The target was the phosphocarrier protein HPr from a Bacillota bacterium, possibly a single domain of it: MRMKEFTMRITNETGLHARPAARVVILATKFKSQIYALKDGEKADLKSLLALLSLGICQNDQITIRAEGKDENRAVKLITMLLNELNQQ

The starting binder was a nanobody, numbered sequentially along its chain: DVQLQESGGGLVQAGGSLRLSCAASGSIASMIIVGWWRQAPGKEREFVARILLAELTKLADSVKGRFTISIDSAENTLALQMNRLKPEDTAVYYCFAADLDDYWGQGTQVTVSS

Predicted structure:
């Protein structure tokens, strides 16, 4: 099975709340790959703001970004860049 | 396929200012990343400034407080305002844009003399 994953910790104080989550969703929708956020055995479509918010990602949560498709490598690269930027705010 | 064209480079005395501009054949505001990289002789290309998702700005530590990056949506251009220039800012400056692909301009020379 071809896919690309990256696991990271969310460190900003408010977690991945509505505003930063919306930015992640906007970026994810630019890619053709299927993209998911994974937390504690639960999976959310990263192209759905409602699904992403429903994961309840808080400070210090570990999440995995998984992309499956022709642009999977670029998707993971750019989404993790955004998440790292959001962690520094 | 996005084409990028830089302008505004040249020779300036230390302490002076230059404004670089980059025109694009596609919408700059819709790109995932737009920014400026530079390459001095004998060195690797290095990051200068970028805007992510048309709103999240980052500058290299070496240029913070001196350089400003901006998008002009009406003119569809990316700008780099460079103030208090130093000889170590001497480099070829490249406009960069990325969506599903990476696009580079041809570069414009900036030379800062004493």
């Amino acid at each position: 099975m071809r896919m690309k994953e990256f696991t990271m910790r969310i460190t900003n104080e408010t977690g991945l709340h509505a505003r930063p989550a919306a930015r992640v969703v906007i970026l994810a929708t630019k890619f053709k790959s299927q993209i998911y956020a994974l937390k504690d055995g639960e999976k959310a479509d990263l192209k759905s703001l409602l699904a992403l918010l429903s994961l309840g990602i808080c400070q210090n949560d570990q999440i995995t970004i998984r992309a499956e498709g022709k642009d999977e490598n670029r998707a993971v690269k750019l989404i993790t860049m955004l998440l790292n930027e959001l962690n520094q705010q | 396929d996005v084409q990028l064209q830089e302008s505004g480079g040249g020779l300036v005395q230390a302490g002076g200012s230059l404004r670089l501009s980059c025109a694009a054949s596609g919408s700059i505001a819709s790109m995932i990343i737009v920014g400026w990289w530079r390459q001095a002789p004998g060195k690797e290309r290095e990051f200068v400034a970028r805007i992510l998702l048309a709103e999240l700005t980052k500058l290299a530590d070496s240029v913070k407080g001196r350089f400003t990056i901006s998008i002009d949506s009406a003119e569809n251009t990316l700008a780099l305002q460079m103030n208090r220039l130093k000889p170590e800012d001497t480099a070829v400056y490249y406009c960069f844009a990325a969506d599903l692909d990476d696009y580079w301009g041809q570069g414009t020379q900036v030379t800062v003399s004493s």

All structures and effects on binding described here were computed by a predictive model, not measured at the bench.

The first nanobody mutant, Asp99Trp in CDR3, was predicted to diminish binding. Asp99 had formed a backbone hydrogen bond with target Arg74, whereas the mutant could not be placed reliably on HPr. The bulky indole may have disturbed the loop.

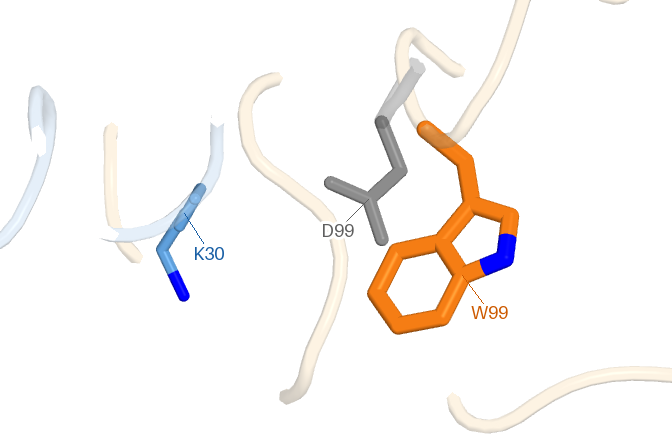
Asp99Trp near target Lys30, with the old side chain gray, the new one orange and the target residue blue. Throughout, dashed lines are the polar contacts of just the one model drawn; the text follows the consensus of the predictions, so the two can differ.

Leu52Phe+Thr57Ile, in CDR2, boosted predicted binding and became the best design so far. Leu52 had rested against target Leu82, while the larger phenyl ring also reached target Leu27 and Met81, although binder Ile32 lost target Phe31. Position 57 made no stable contact before or after, so wider hydrophobic coverage at 52 was a plausible but unproven cause.

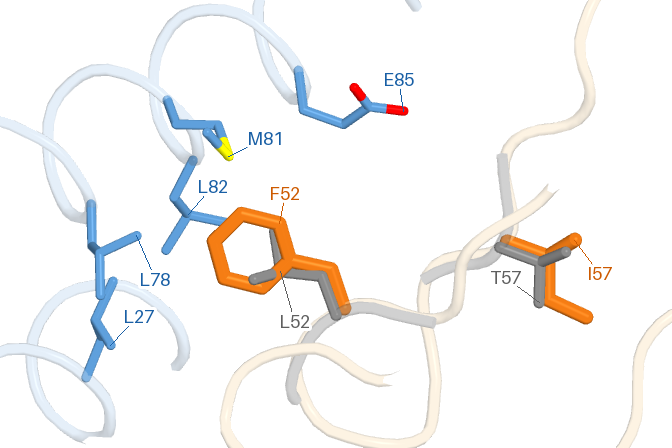
Leu52Phe+Thr57Ile with target Leu27, Met81 and Leu82.

Adding Leu53Pro+Lys58Tyr was predicted to diminish binding greatly, leaving no dependable model of the complex. In CDR2, Leu53 had packed against target Leu27 and Leu82, while Lys58 only grazed target Glu85 and Gln88. Proline may have both removed packing and strained the backbone.

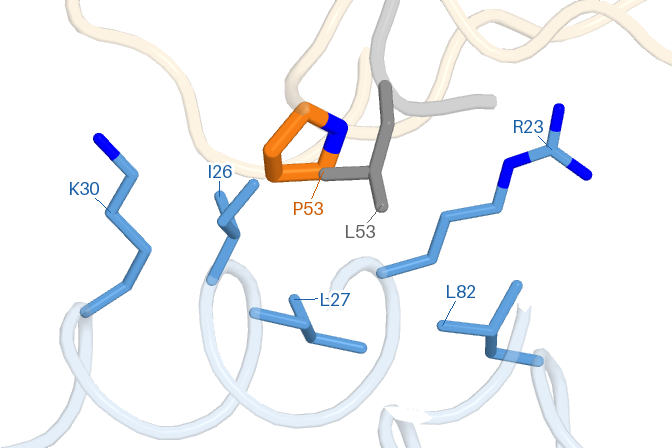
Leu53Pro with target Leu27 and Leu82.

Modelled binding also fell sharply with Leu53Asn+Leu100Ile, whose placement was uncertain. Asparagine put a polar amide at a hydrophobic contact. In CDR3, Leu100 had touched target Phe31 and made a backbone hydrogen bond with target Arg74, an arrangement that β-branching could have upset.

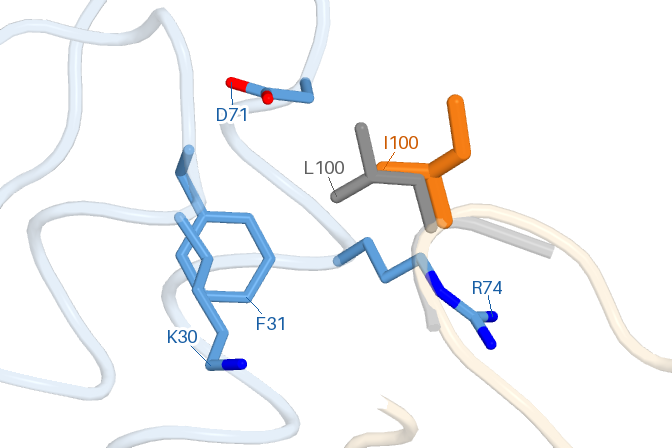
Leu100Ile with target Phe31 and Arg74.

Ile33Leu+Ile57Tyr diminished predicted binding. Ile33, in CDR1, had brushed target Leu78 and Met81, and leucine brushed only Met81, while position 57 still lacked a stable partner. These small differences did not clearly explain the loss.

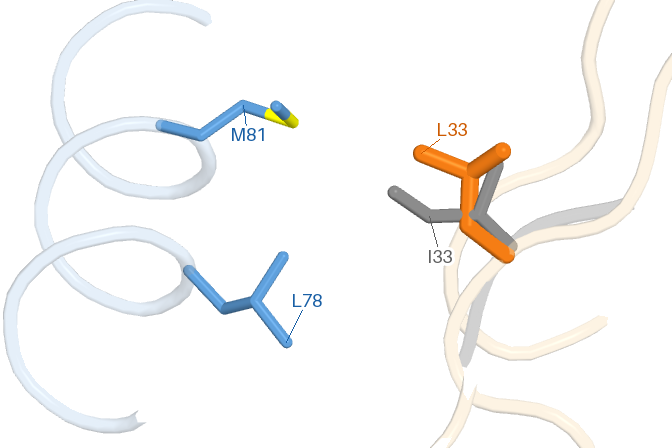
Ile33Leu with target Leu78 and Met81.

Ile33Trp alone was predicted to diminish binding severely. The light contacts of isoleucine gave way to an unreliable complex, suggesting that there was too little room for an indole beside target Leu78 and Met81.

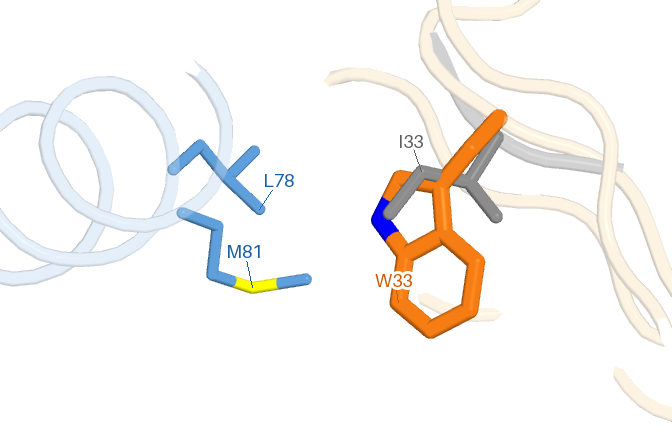
Ile33Trp with target Leu78 and Met81.

With Phe52Lys+Leu53Phe, computed binding was greatly diminished and no convincing arrangement emerged. Both original residues had covered target Leu27 and Leu82. Burying a charge there would probably be costly, though the ring at 53 could also have been responsible.

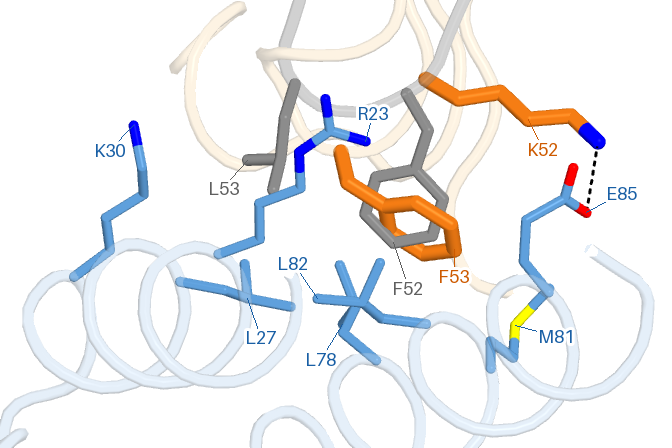
Phe52Lys+Leu53Phe with target Leu27, Met81 and Leu82.

Phe52Ile was predicted to diminish binding. Isoleucine kept the contact with target Met81 but lost target Leu27 and Leu82, implying that shape mattered here as well as hydrophobicity.

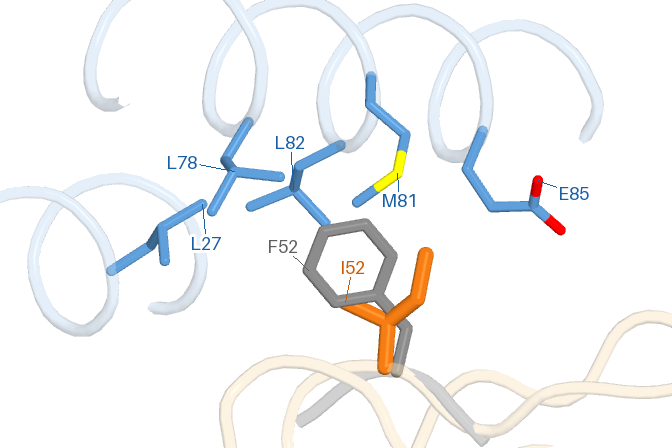
Phe52Ile with target Leu27, Met81 and Leu82.

Asp99Asn+Asp101Glu left predicted binding essentially unchanged and was not carried forward. Both CDR3 positions retained their backbone hydrogen bonds with target Arg74, as might be expected of conservative changes at main-chain contacts.

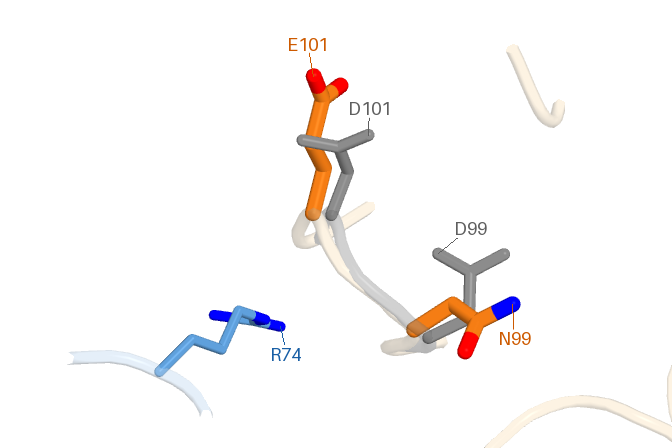
Asp99Asn+Asp101Glu with target Arg74.

The CDR1 mutant Ile32Met+Ile33Val greatly diminished predicted binding and could not be positioned with confidence. Ile32 had nestled against target Leu27, Lys30 and Leu78. Flexible methionine may have fitted less well, but its effect was inseparable from the shortening at 33.

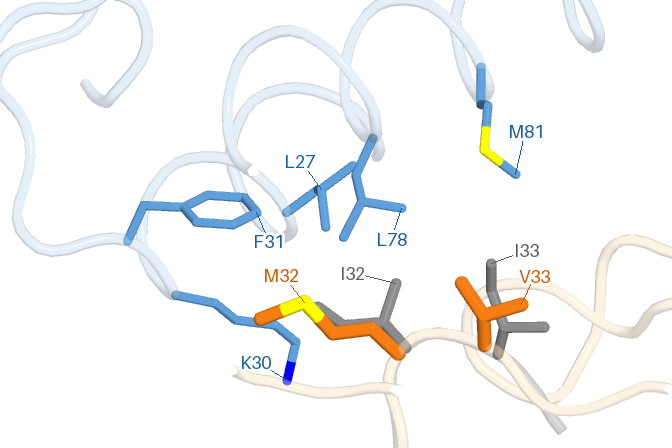
Ile32Met+Ile33Val with target Leu27, Lys30, Leu78 and Met81.

Phe52Tyr+Leu53Val was likewise expected to diminish binding steeply, and gave no trustworthy complex. It added a hydroxyl and shortened a side chain where the binder had met target Leu27 and Leu82, and either change could have spoiled the nonpolar fit.

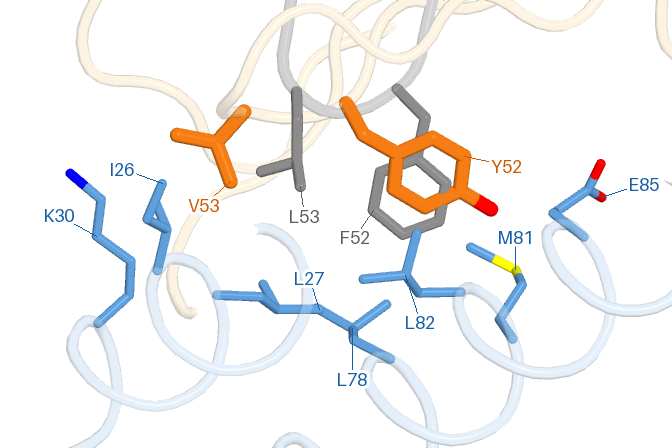
Phe52Tyr+Leu53Val with target Leu27, Met81 and Leu82.

Predicted binding was much diminished by Phe52Leu+Lys58Leu. Position 52 retreated to target Leu82 alone and position 58 lost its slight contact with target Glu85 and Gln88, although binder Ile32 regained target Phe31. Reduced packing and the missing lysine charge may both have contributed.

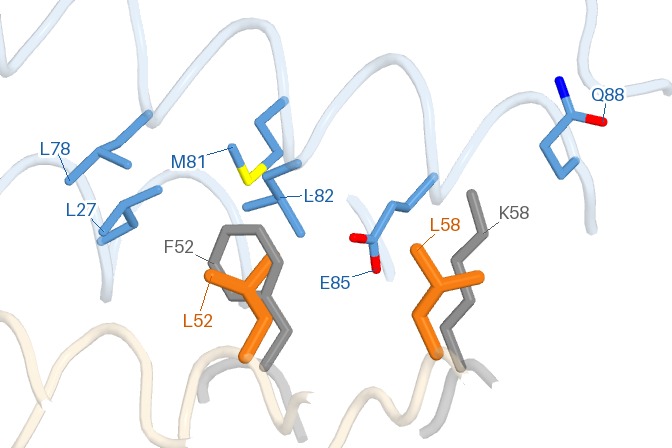
Phe52Leu+Lys58Leu with target Leu82, Glu85 and Gln88.

On its own, Leu53Phe was predicted to diminish binding greatly. Leucine had bridged target Leu27 and Leu82, whereas the ring lay along target Arg23, Ile26, Leu27 and Lys30. Wider contact with one helix apparently did not compensate for losing the other.

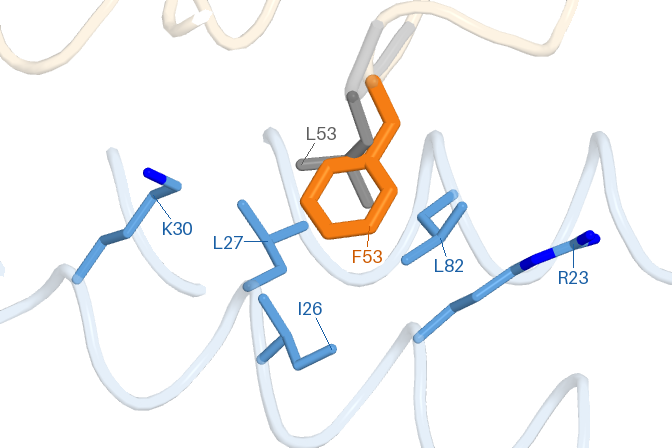
Leu53Phe with target Arg23, Ile26, Leu27, Lys30 and Leu82.

Leu53Met+Glu55Asp was predicted to boost binding and joined the best design so far. Met53 packed against target Ile26 and Leu27 and gained a backbone hydrogen bond with target Arg23. Glu55 had formed salt bridges with target Arg19 and Arg23, of which the shorter aspartate kept the latter. Position 53 also lost target Leu82, and binder Phe52 lost target Leu27. A better fit around Arg23 may have outweighed these losses, but neither mutation was tested alone.

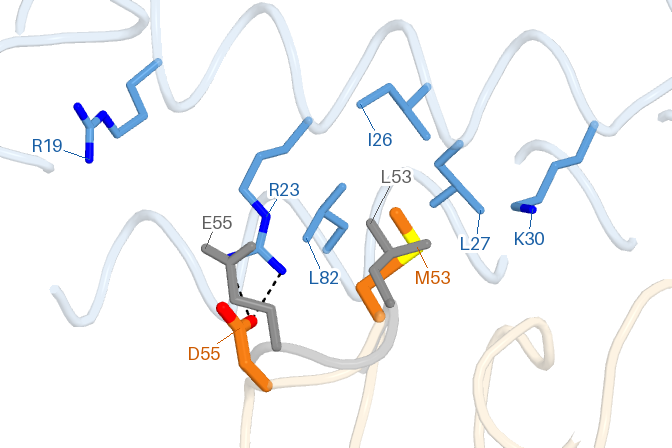
Leu53Met+Glu55Asp with target Arg19, Arg23, Ile26 and Leu27.

In this new background, Arg50Thr in CDR2 sharply diminished predicted binding. The short, neutral threonine lost the salt bridge with target Glu85. Binder Phe52 also lost contact with that glutamate, and binder Met53 its hydrogen bond with target Arg23. Binder Lys58 paired with Glu85 instead, but seemed a poor substitute.

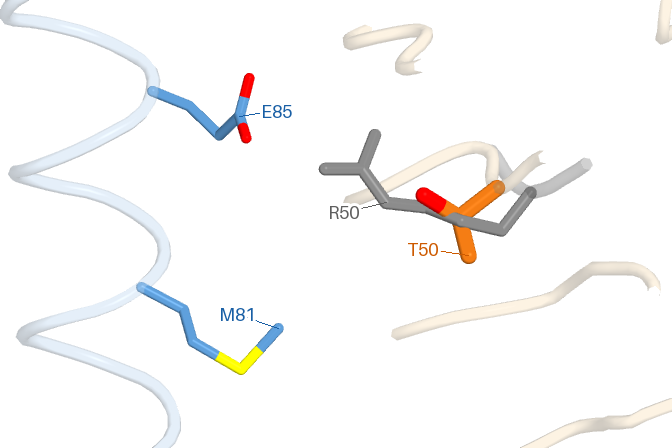
Arg50Thr with target Met81 and Glu85.

Leu56Tyr, also in CDR2, boosted modelled binding and was retained. Leucine had leaned on target Arg23, whereas tyrosine lay against target Leu82 and Glu85, and binder Met53 gained packing with target Arg23 and Leu82. The aromatic ring probably helped the loop engage both helices.

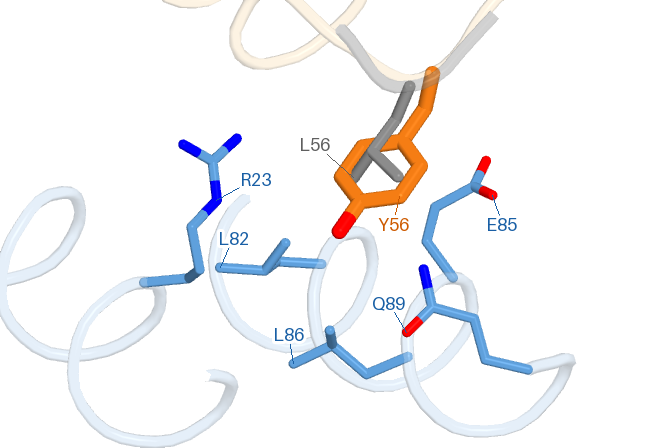
Leu56Tyr with target Arg23, Leu82 and Glu85.

The reversion Phe52Leu made no appreciable difference to predicted binding, so phenylalanine stayed. Both residues contacted target Met81, Leu82 and Glu85. Binder Ile33, Met53 and Tyr56 gained target Met81, Ile26 and Leu86, respectively, while Met53 lost its packing with target Arg23 and Leu82, and binder Ser30 its backbone hydrogen bond with target Lys30. The ring thus appeared dispensable in the remodelled loop.

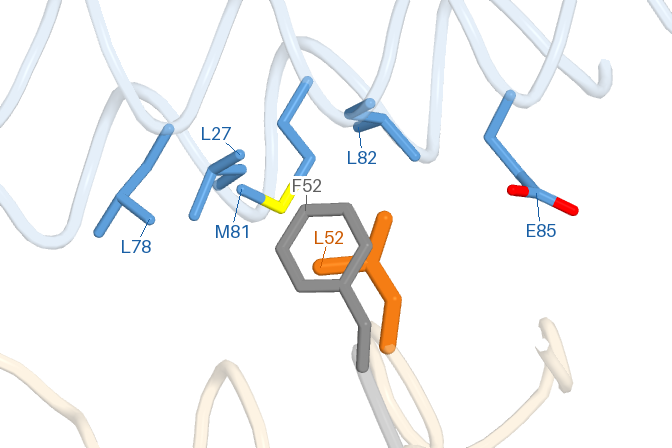
Phe52Leu with target Met81, Leu82 and Glu85.

Phe52Val+Tyr56Ser was predicted to diminish binding greatly, with no reliable placement on HPr. Both rings had covered target Leu82 and Glu85, and shrinking them together probably removed too much packing surface.

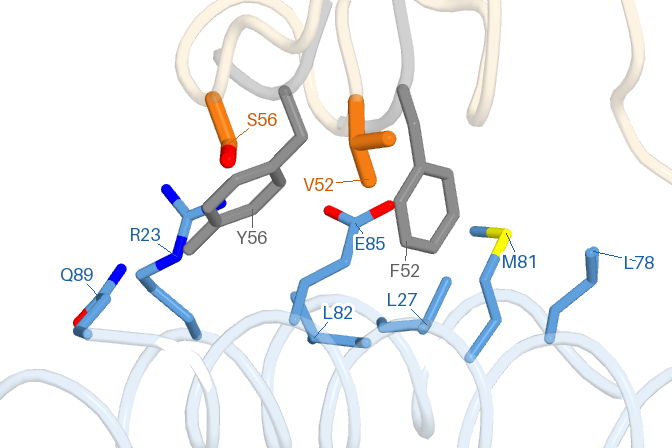
Phe52Val+Tyr56Ser with target Met81, Leu82 and Glu85.

The best design overall carried Leu52Phe+Leu53Met+Glu55Asp+Leu56Tyr+Thr57Ile, had a confidently modelled interface, and was predicted to bind far better than the starting nanobody: DVQLQESGGGLVQAGGSLRLSCAASGSIASMIIVGWWRQAPGKEREFVARIFMADYIKLADSVKGRFTISIDSAENTLALQMNRLKPEDTAVYYCFAADLDDYWGQGTQVTVSS

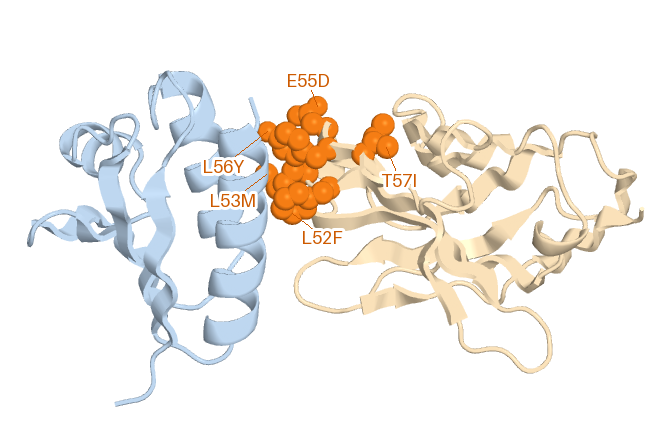
The final complex, with HPr pale blue, the nanobody pale orange and the side chains that differ from the start as orange spheres.

Taken together, the predictions favored a binder that covered the hydrophobic helical surface of target Leu27, Leu78, Met81 and Leu82. On the binder, this meant isoleucine at 32, phenylalanine at 52 (or leucine in the final background), flexible methionine at 53 alongside Asp55, and tyrosine at 56. Around this core, binder Arg50, Asp55 and Asp102 complemented the charges of target Glu85, Arg23 and Arg74, respectively. Binder Ser30, Asp99 and Leu100 added backbone hydrogen bonds, with Leu100 also covering target Phe31. The predictions disfavored tryptophan at binder positions 33 and 99, isoleucine at 52, phenylalanine at 53 and loss of the Arg50 salt bridge. Less directly, the double mutants argued against polar or small side chains at 52, 53 and 56.